The target is a hydrogenase maturation protease from Thermodesulfobacteriota.

Target sequence: MKGCIICIGNRFVAEDAAGLLVFDCLQAMQPLPHGIELIEGGLIGLNLLPLLEQGGRVVFVDAVKGFAEAGEVVLLDRQEILDTESQPHFDHGAGLPYVLAVLPQVCDGILPEEIVLLGLEGECTKQTIERAAAMSIAVAAHGLKGLR

Starting minibinder sequence: MTREERLQYLKAEIQEGKDLEVDSIRHWPQRLVDIRETYQSLLENPEETDLSPEEVIAAFEKHMASSMRNYPIKMANFKRIIAELTAEYEALL

Here is the predicted structure of the unmutated complex.
């Protein structure tokens, strides 16, 4: 199964930069193992839909707020992401559940078999950024089950 | 999200939805070509499949029928999604 890591954020807004700091860490590690594709996804929105029509496993990496204590990494599967409409918002707006709800309605390709959000809560240390990068590779390669 | 931030978000989403709708229309003829070429390749290279030629033809017909059926549904879904975003945007003005 092919894995893809899509990092979300805005480098010019400190509280929205964590996903792109993870992107920088992953970029320095290229080529990634298992043929994992790395994508700088920009901001969350319908612009992500063309990236989600190739099947396989997709790991979103994004700053989150209200899921855990500052400095922590959280992991949500597809259904948990969809269920967050009544939960604290993501830093880039509450667009990811919407994007995932729209995807099957307009997809012309192959839907992903697994979608995971790796969220970084609040301000994260360099060690946490590096750990998130390693976790995103493990999830992209083996899925959430592979992180036992 | 503030009202102003929500308006900017919705404006961007409406435009992106319209762009994706246009792209889908533009690429539809090539999609049909790609489907034909996929199955033609299997007929020309039988070692690349476990399917008999009759099964390849049946799979092609099923895939083409499904794509033809789904295309107007996809187009209707694009229009509905854009209309819903537009209505929300207008309600916040």
């Amino acid at each position: 199964m092919k894995g893809c890591i899509i990092c979300i954020g805005n480098r010019f807004v400190a509280e929205d930069a964590a996903g792109l700091l993870v992107f920088d860490c992953l970029q320095a590690m290229q080529p990634l193992p298992h043929g994992i594709e790395l994508i700088e996804g920009g901001l969350i929105g319908l612009n992500l839909l063309p990236l989600l029509e190739q099947g396989g496993r997709v790991v979103f990496v994004d700053a989150v707020k209200g899921f855990a204590e500052a400095g922590e990494v959280v992991l949500l599967d597809r259904q948990e992401i969809l269920d967050t409409e009544s939960q604290p918002h993501f830093d880039h707006g509450a667009g990811l559940p919407y994007v995932l709800a729209v995807l099957p309605q307009v997809c012309d390709g192959i839907l992903p078999e697994e979608i995971v959000l790796l969220g970084l809560e609040g301000e994260c240390t360099k060690q946490t950024i590096e750990r998130a990068a390693a976790m995103s590779i493990a999830v992209a390669a083996h899925g959430l089950k592979g992180l036992r | 999200m503030t009202r102003e931030e929500r308006l900017q978000y919705l404006k961007a989403e409406i435009q992106e939805g319209k762009d994706l709708e246009v792209d889908s229309i533009r690429h539809w003829p090539q999609r049909l070509v790609d489907i034909r070429e996929t199955y033609q390749s299997l007929l020309e290279n039988p070692e690349e499949t476990d399917l008999s030629p009759e099964e390849v033809i049946a799979a092609f017909e099923k895939h083409m029928a499904s794509s033809m059926r789904n295309y107007p549904i996809k187009m209707a879904n694009f229009k509905r999604i854009i209309a819903e975003l537009t209505a929300e945007y207008e309600a916040l003005l």

All structures and binding outcomes here are computed predictions, and none has been measured in an experiment.

The first candidate applies E16→R/R80→M to the starting binder, which is the initial working design. Predicted affinity falls sharply. In the starting complex, E16 on the binder's first helix rests against the target's L46 and N47, while R80 on the second helix hydrogen bonds to the target's Q105. With both replaced, the binder can no longer be placed reliably on the target. One change reverses a charge and the other removes a hydrogen bond donor, so either or both could be responsible.

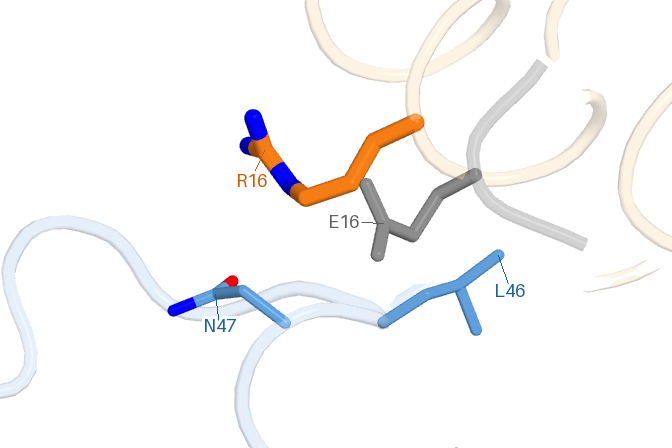
E16→R beside the target's L46 and N47, with the old side chain in gray, the new one in orange and target residues in blue. Only one of the repeated predictions is pictured each time, with dashes for its possible hydrogen bonds; the text follows the consensus of the predictions, so the two can differ.

Next comes E16→L alone, which is predicted to destabilize the complex. The leucine still touches the target's N47 but loses L46, and one helical turn away the binder's L20 loses contact with the target's L49. Leucine might seem a natural partner for L46, but it branches earlier than glutamate and its side chain cannot hydrogen bond, so it may simply fit this spot less well.

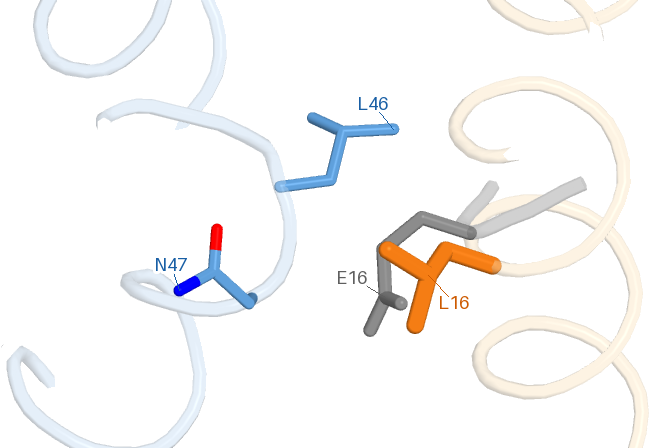
E16→L, shown with the target's L46 and N47.

With F78→V, on the binder's second helix, predicted affinity decreases. Valine keeps the contact that phenylalanine makes with the target's V106, and the differences appear on the other helix. The binder's E13, E16 and L20 all stop packing against the target's L46, although E16 gains hydrogen bonds to the backbone of L46 and N47. The large ring may help set how the two helices sit on the target.

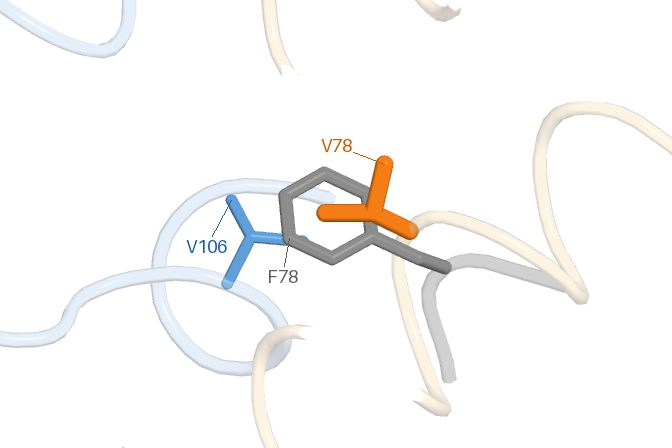
F78→V next to the target's V106.

The change H63→Q leaves predicted affinity about the same. Neither histidine nor glutamine holds a consistent contact with the target from this second-helix position. A hydrogen bond appears elsewhere, between the binder's Y9 and the backbone of the target's A94, but it brings no clear benefit, and the working design keeps its histidine.

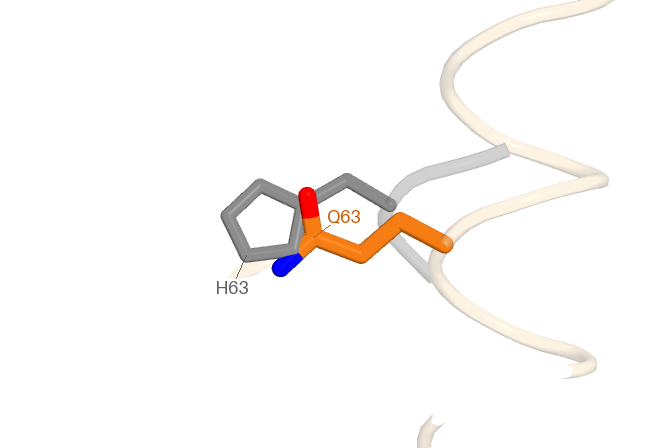
H63→Q, with no target residue near enough to be drawn.

Near the end of the second helix, L85→A is predicted to diminish binding greatly. The binder's L85 lies against the target's Y98, and with alanine in its place no dependable binding arrangement emerges. A methyl group cannot cover an aromatic ring as leucine does. The likely cost is lost hydrophobic contact, perhaps along with some support for the binder's own fold.

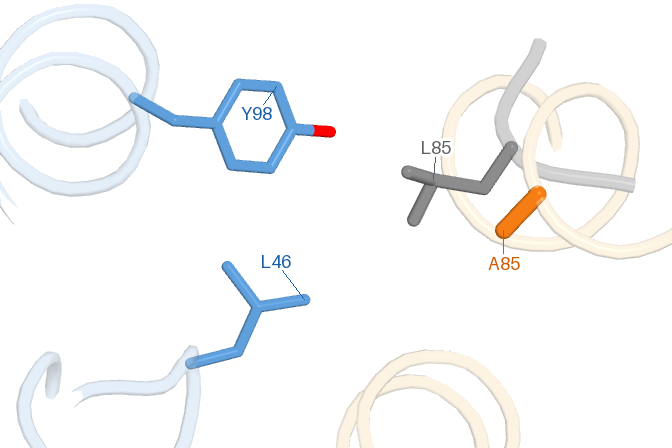
L85→A, with the target's L46 and Y98.

The next candidate carries K74→L, and predicted affinity falls. This second-helix lysine does two jobs: it leans against the target's V106, and its charged tip forms a salt bridge with the target's D108. Leucine offers a hydrocarbon surface but no charge. The binder settles into a different pose, with L74 against the target's F67 and E80, which suggests that the salt bridge helps hold it at the original site.

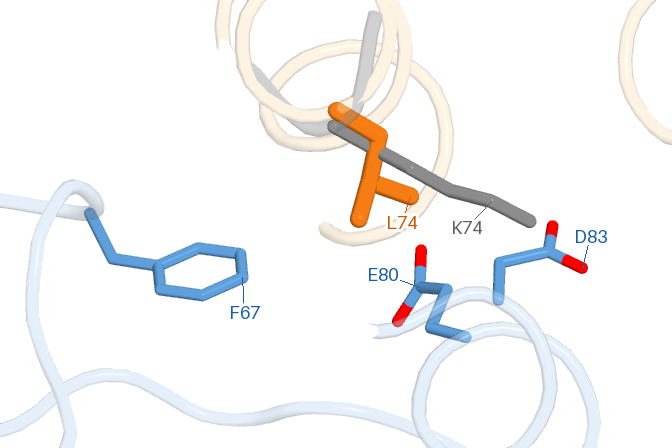
K74→L with the target's F67, E80 and D83, the old binder overlaid on the new pose.

Two first-helix changes, G17→W/R31→N, are together predicted to stabilize the complex. Glycine, with no side chain, only grazes the target's L46. Tryptophan reaches across a hydrophobic patch formed by the target's L46, L49, Y98, V102 and V106, and also hydrogen bonds to Y98. At binder position 31, arginine's salt bridge and backbone hydrogen bond with the target's D108 give way to a hydrogen bond from asparagine to the same residue.

The binder shifts as well. Its E13 leaves the target's G45 and L46 to hydrogen bond with Y98, while its W28 and H63 meet the target's D108 and I110, respectively. Covering the hydrophobic patch is the most plausible source of the gain, though neither change is tested alone. Both enter the working design.

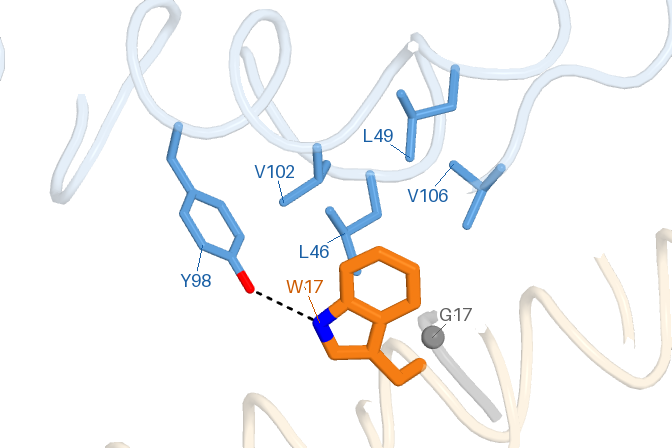
G17→W among the target's L46, L49, Y98, V102 and V106.

On this new background, E16→L is tried again, and predicted affinity decreases steeply. Glutamate and leucine each only brush the target's L46 here, so their direct contacts do not explain so large an effect. As before, however, the binder's L20 loses the target's L49. Position 16 may influence how the neighboring turn of helix is seated.

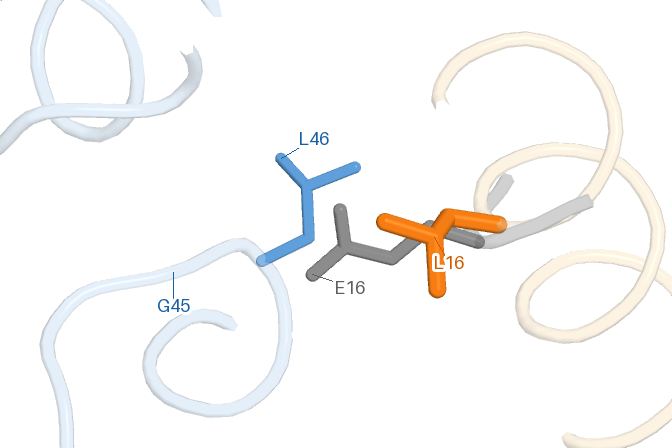
E16→L near the target's G45 and L46.

The second-helix pair S67→K/Y71→F makes little difference to predicted binding. The binder's S67 hydrogen bonds to the backbone of the target's D108, whereas lysine forms a salt bridge with that residue's side chain. Position 71 makes only glancing contact with D108 as either tyrosine or phenylalanine, and the binder's W28 loses its contact there. The gains and losses may roughly cancel, and the pair is not carried forward.

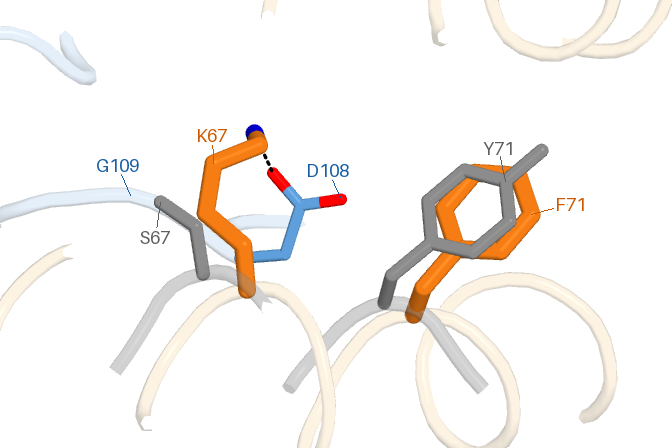
S67→K/Y71→F, with the target's D108 and G109.

Back on the first helix, W28→Y is predicted to diminish binding. Both rings lie against the target's D108, but with tyrosine the binder's S66 loses its hydrogen bond to the backbone of the target's G109. The larger tryptophan may fit better against this target loop, although the lost bond could be a symptom of poorer fit as easily as a cause.

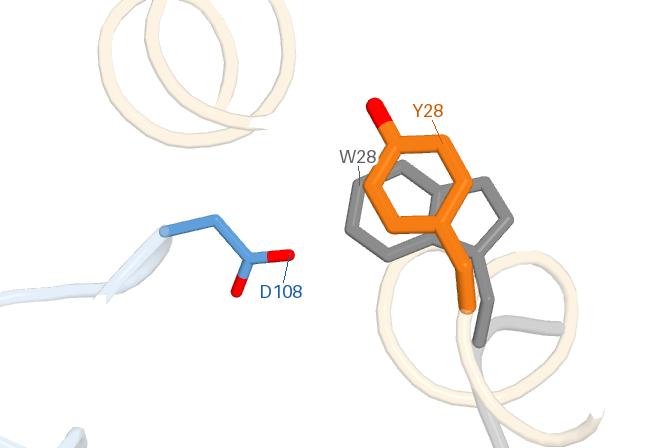
W28→Y beside the target's D108.

With S66→D, on the second helix, predicted affinity rises. Serine's hydrogen bond to the backbone of the target's G109 disappears, aspartate only skims the target's D108, and the binder's S67 loses its backbone-to-backbone hydrogen bond with D108. These contacts do not explain the gain, especially with one acidic residue now near another. They do show that the bond to G109 is dispensable in this candidate. D66 joins the working design.

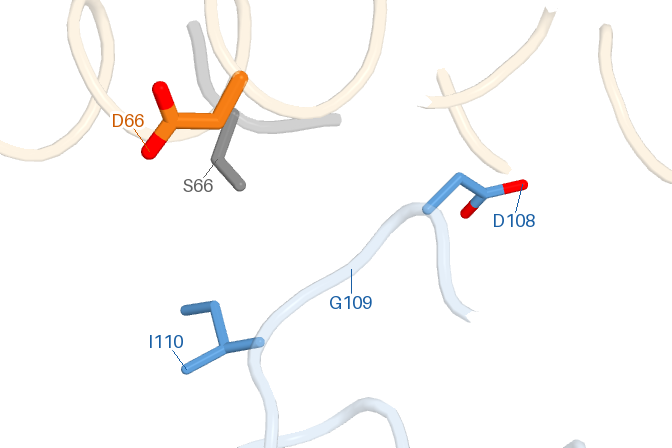
S66→D alongside the target's D108, G109 and I110.

The combination M1→E/L20→F is predicted to destabilize the complex severely. At the binder's N terminus, glutamate gives up methionine's faint contact with the target's F90. On the first helix, phenylalanine keeps leucine's contacts with the target's L49 and P50 and extends to V106. Since the binder's W17 and F78 already occupy the area around V106, another ring could crowd it, though an effect of the terminal change cannot be excluded.

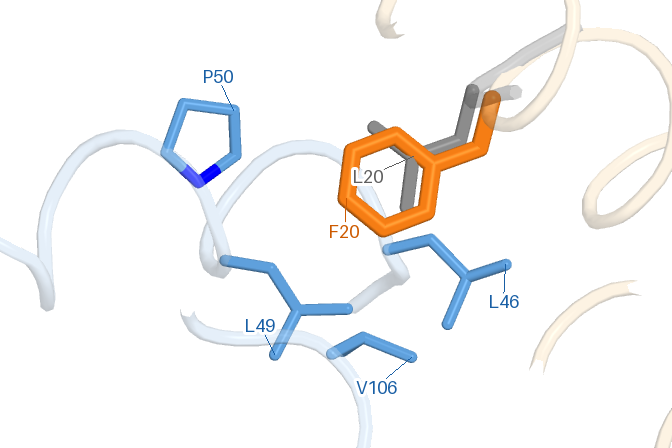
L20→F with the target's L46, L49, P50 and V106.

For A12→R/E16→F, both on the first helix, predicted affinity falls a long way. In the working design, A12 has no consistent partner and E16 lightly touches the target's L46. The altered binder docks differently: R12 forms a salt bridge with the target's D77 and contacts Q79, while F16 lies against the target's R78. These new contacts apparently make a poor substitute for the previous arrangement, and the two changes cannot be judged separately.

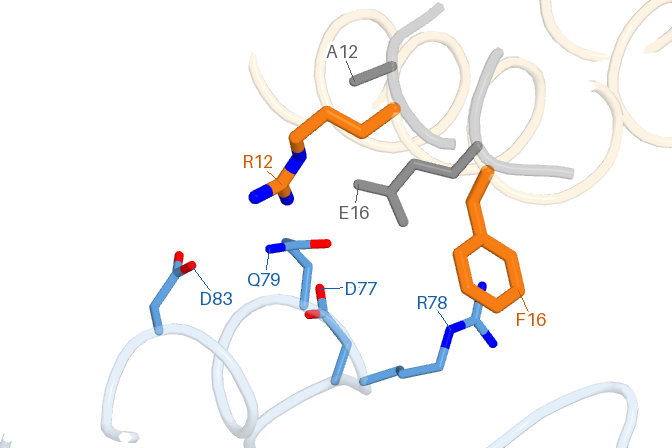
A12→R/E16→F with the target's D77, R78, Q79 and D83, the old binder overlaid on the new pose.

With H63→R, predicted affinity is essentially unchanged. The binder's histidine sits against the target's I110, and arginine does the same. This contact seems to need some side-chain surface without depending on a ring or benefiting from a positive charge. H63 stays.

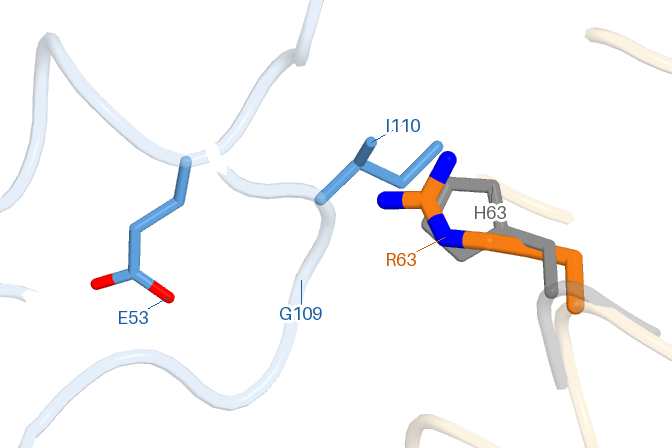
H63→R near the target's E53, G109 and I110.

The first-helix change E13→L is predicted to boost binding. Glutamate both touches the target's Y98 and hydrogen bonds to it, while leucine keeps the contact without the bond. Nearby, the binder's E16 now settles against the target's L46 and hydrogen bonds to its backbone. Taking a charged group out of water is costly, so a nonpolar side chain may suit this edge of the hydrophobic patch better, even at the price of a hydrogen bond. The working design takes on L13.

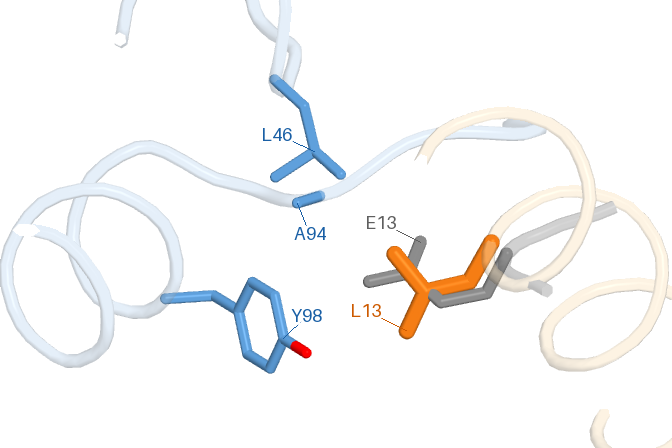
E13→L with the target's L46, A94 and Y98.

Another candidate pairs D23→T/T38→K, and predicted affinity holds about level. Neither of these first-helix positions keeps a regular contact with the target, before or after, which probably explains the indifference. A contact appears between the binder's E48 and the target's H34 without evident benefit, and the pair is left out.

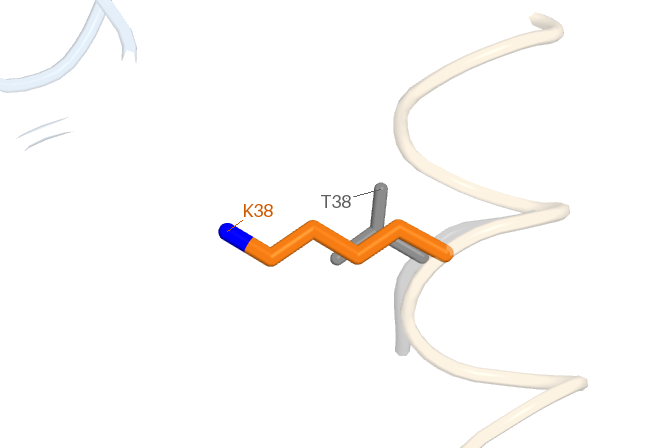
T38→K, with no target residue within drawing range.

The best design in the series carries E13→L/G17→W/R31→N/S66→D. Its predicted binding is far better than that of the starting binder, and its interface is modelled with confidence.

Final sequence: MTREERLQYLKALIQEWKDLEVDSIRHWPQNLVDIRETYQSLLENPEETDLSPEEVIAAFEKHMADSMRNYPIKMANFKRIIAELTAEYEALL

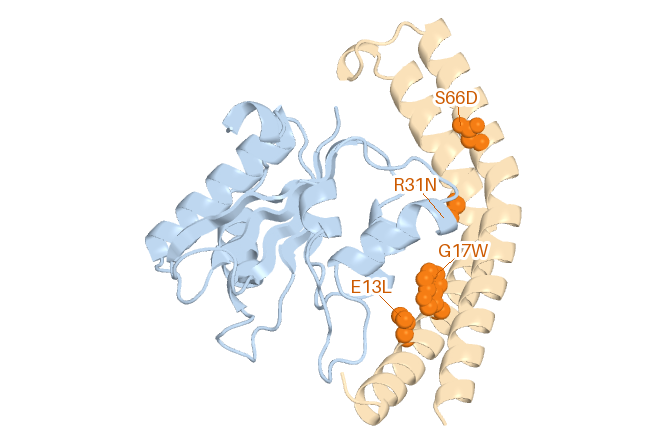
The whole final complex, with the target in pale blue, the binder in pale orange and side chains that differ from the start as orange spheres.

Against this target, the predictions favor a binder that covers the hydrophobic patch of L46, L49, Y98, V102 and V106 with side chains of well-matched size. On the binder's first helix, that means tryptophan at 17 to span the patch, leucine at 13 against the target's Y98, and leucine at 20 against the target's L49 and P50. On the second helix, they favor keeping the bulk of F78 and L85, even though L85 is not among the direct contacts in the final complex.

Around that patch, they favor specific polar contacts. The binder's E16 hydrogen bonds to the target's backbone at L46 and G93, its K74 forms salt bridges with the target's E53 and D108, and its N77 and R80 hydrogen bond to the target's Q105, though those two are never tested alone. Near the target's D108 loop, the preferred binder residues are tryptophan over tyrosine at 28 and, for unclear reasons, aspartate over serine at 66. Binder positions 23, 38, 63, 67 and 71 tolerate the substitutions tried.

The changes to avoid are shrinking the binder's F78 or L85, swapping K74 for a nonpolar residue, and replacing E16, since every candidate lacking that glutamate has lower predicted affinity. A larger ring at position 20 also deserves caution, as an added contact need not mean a better fit.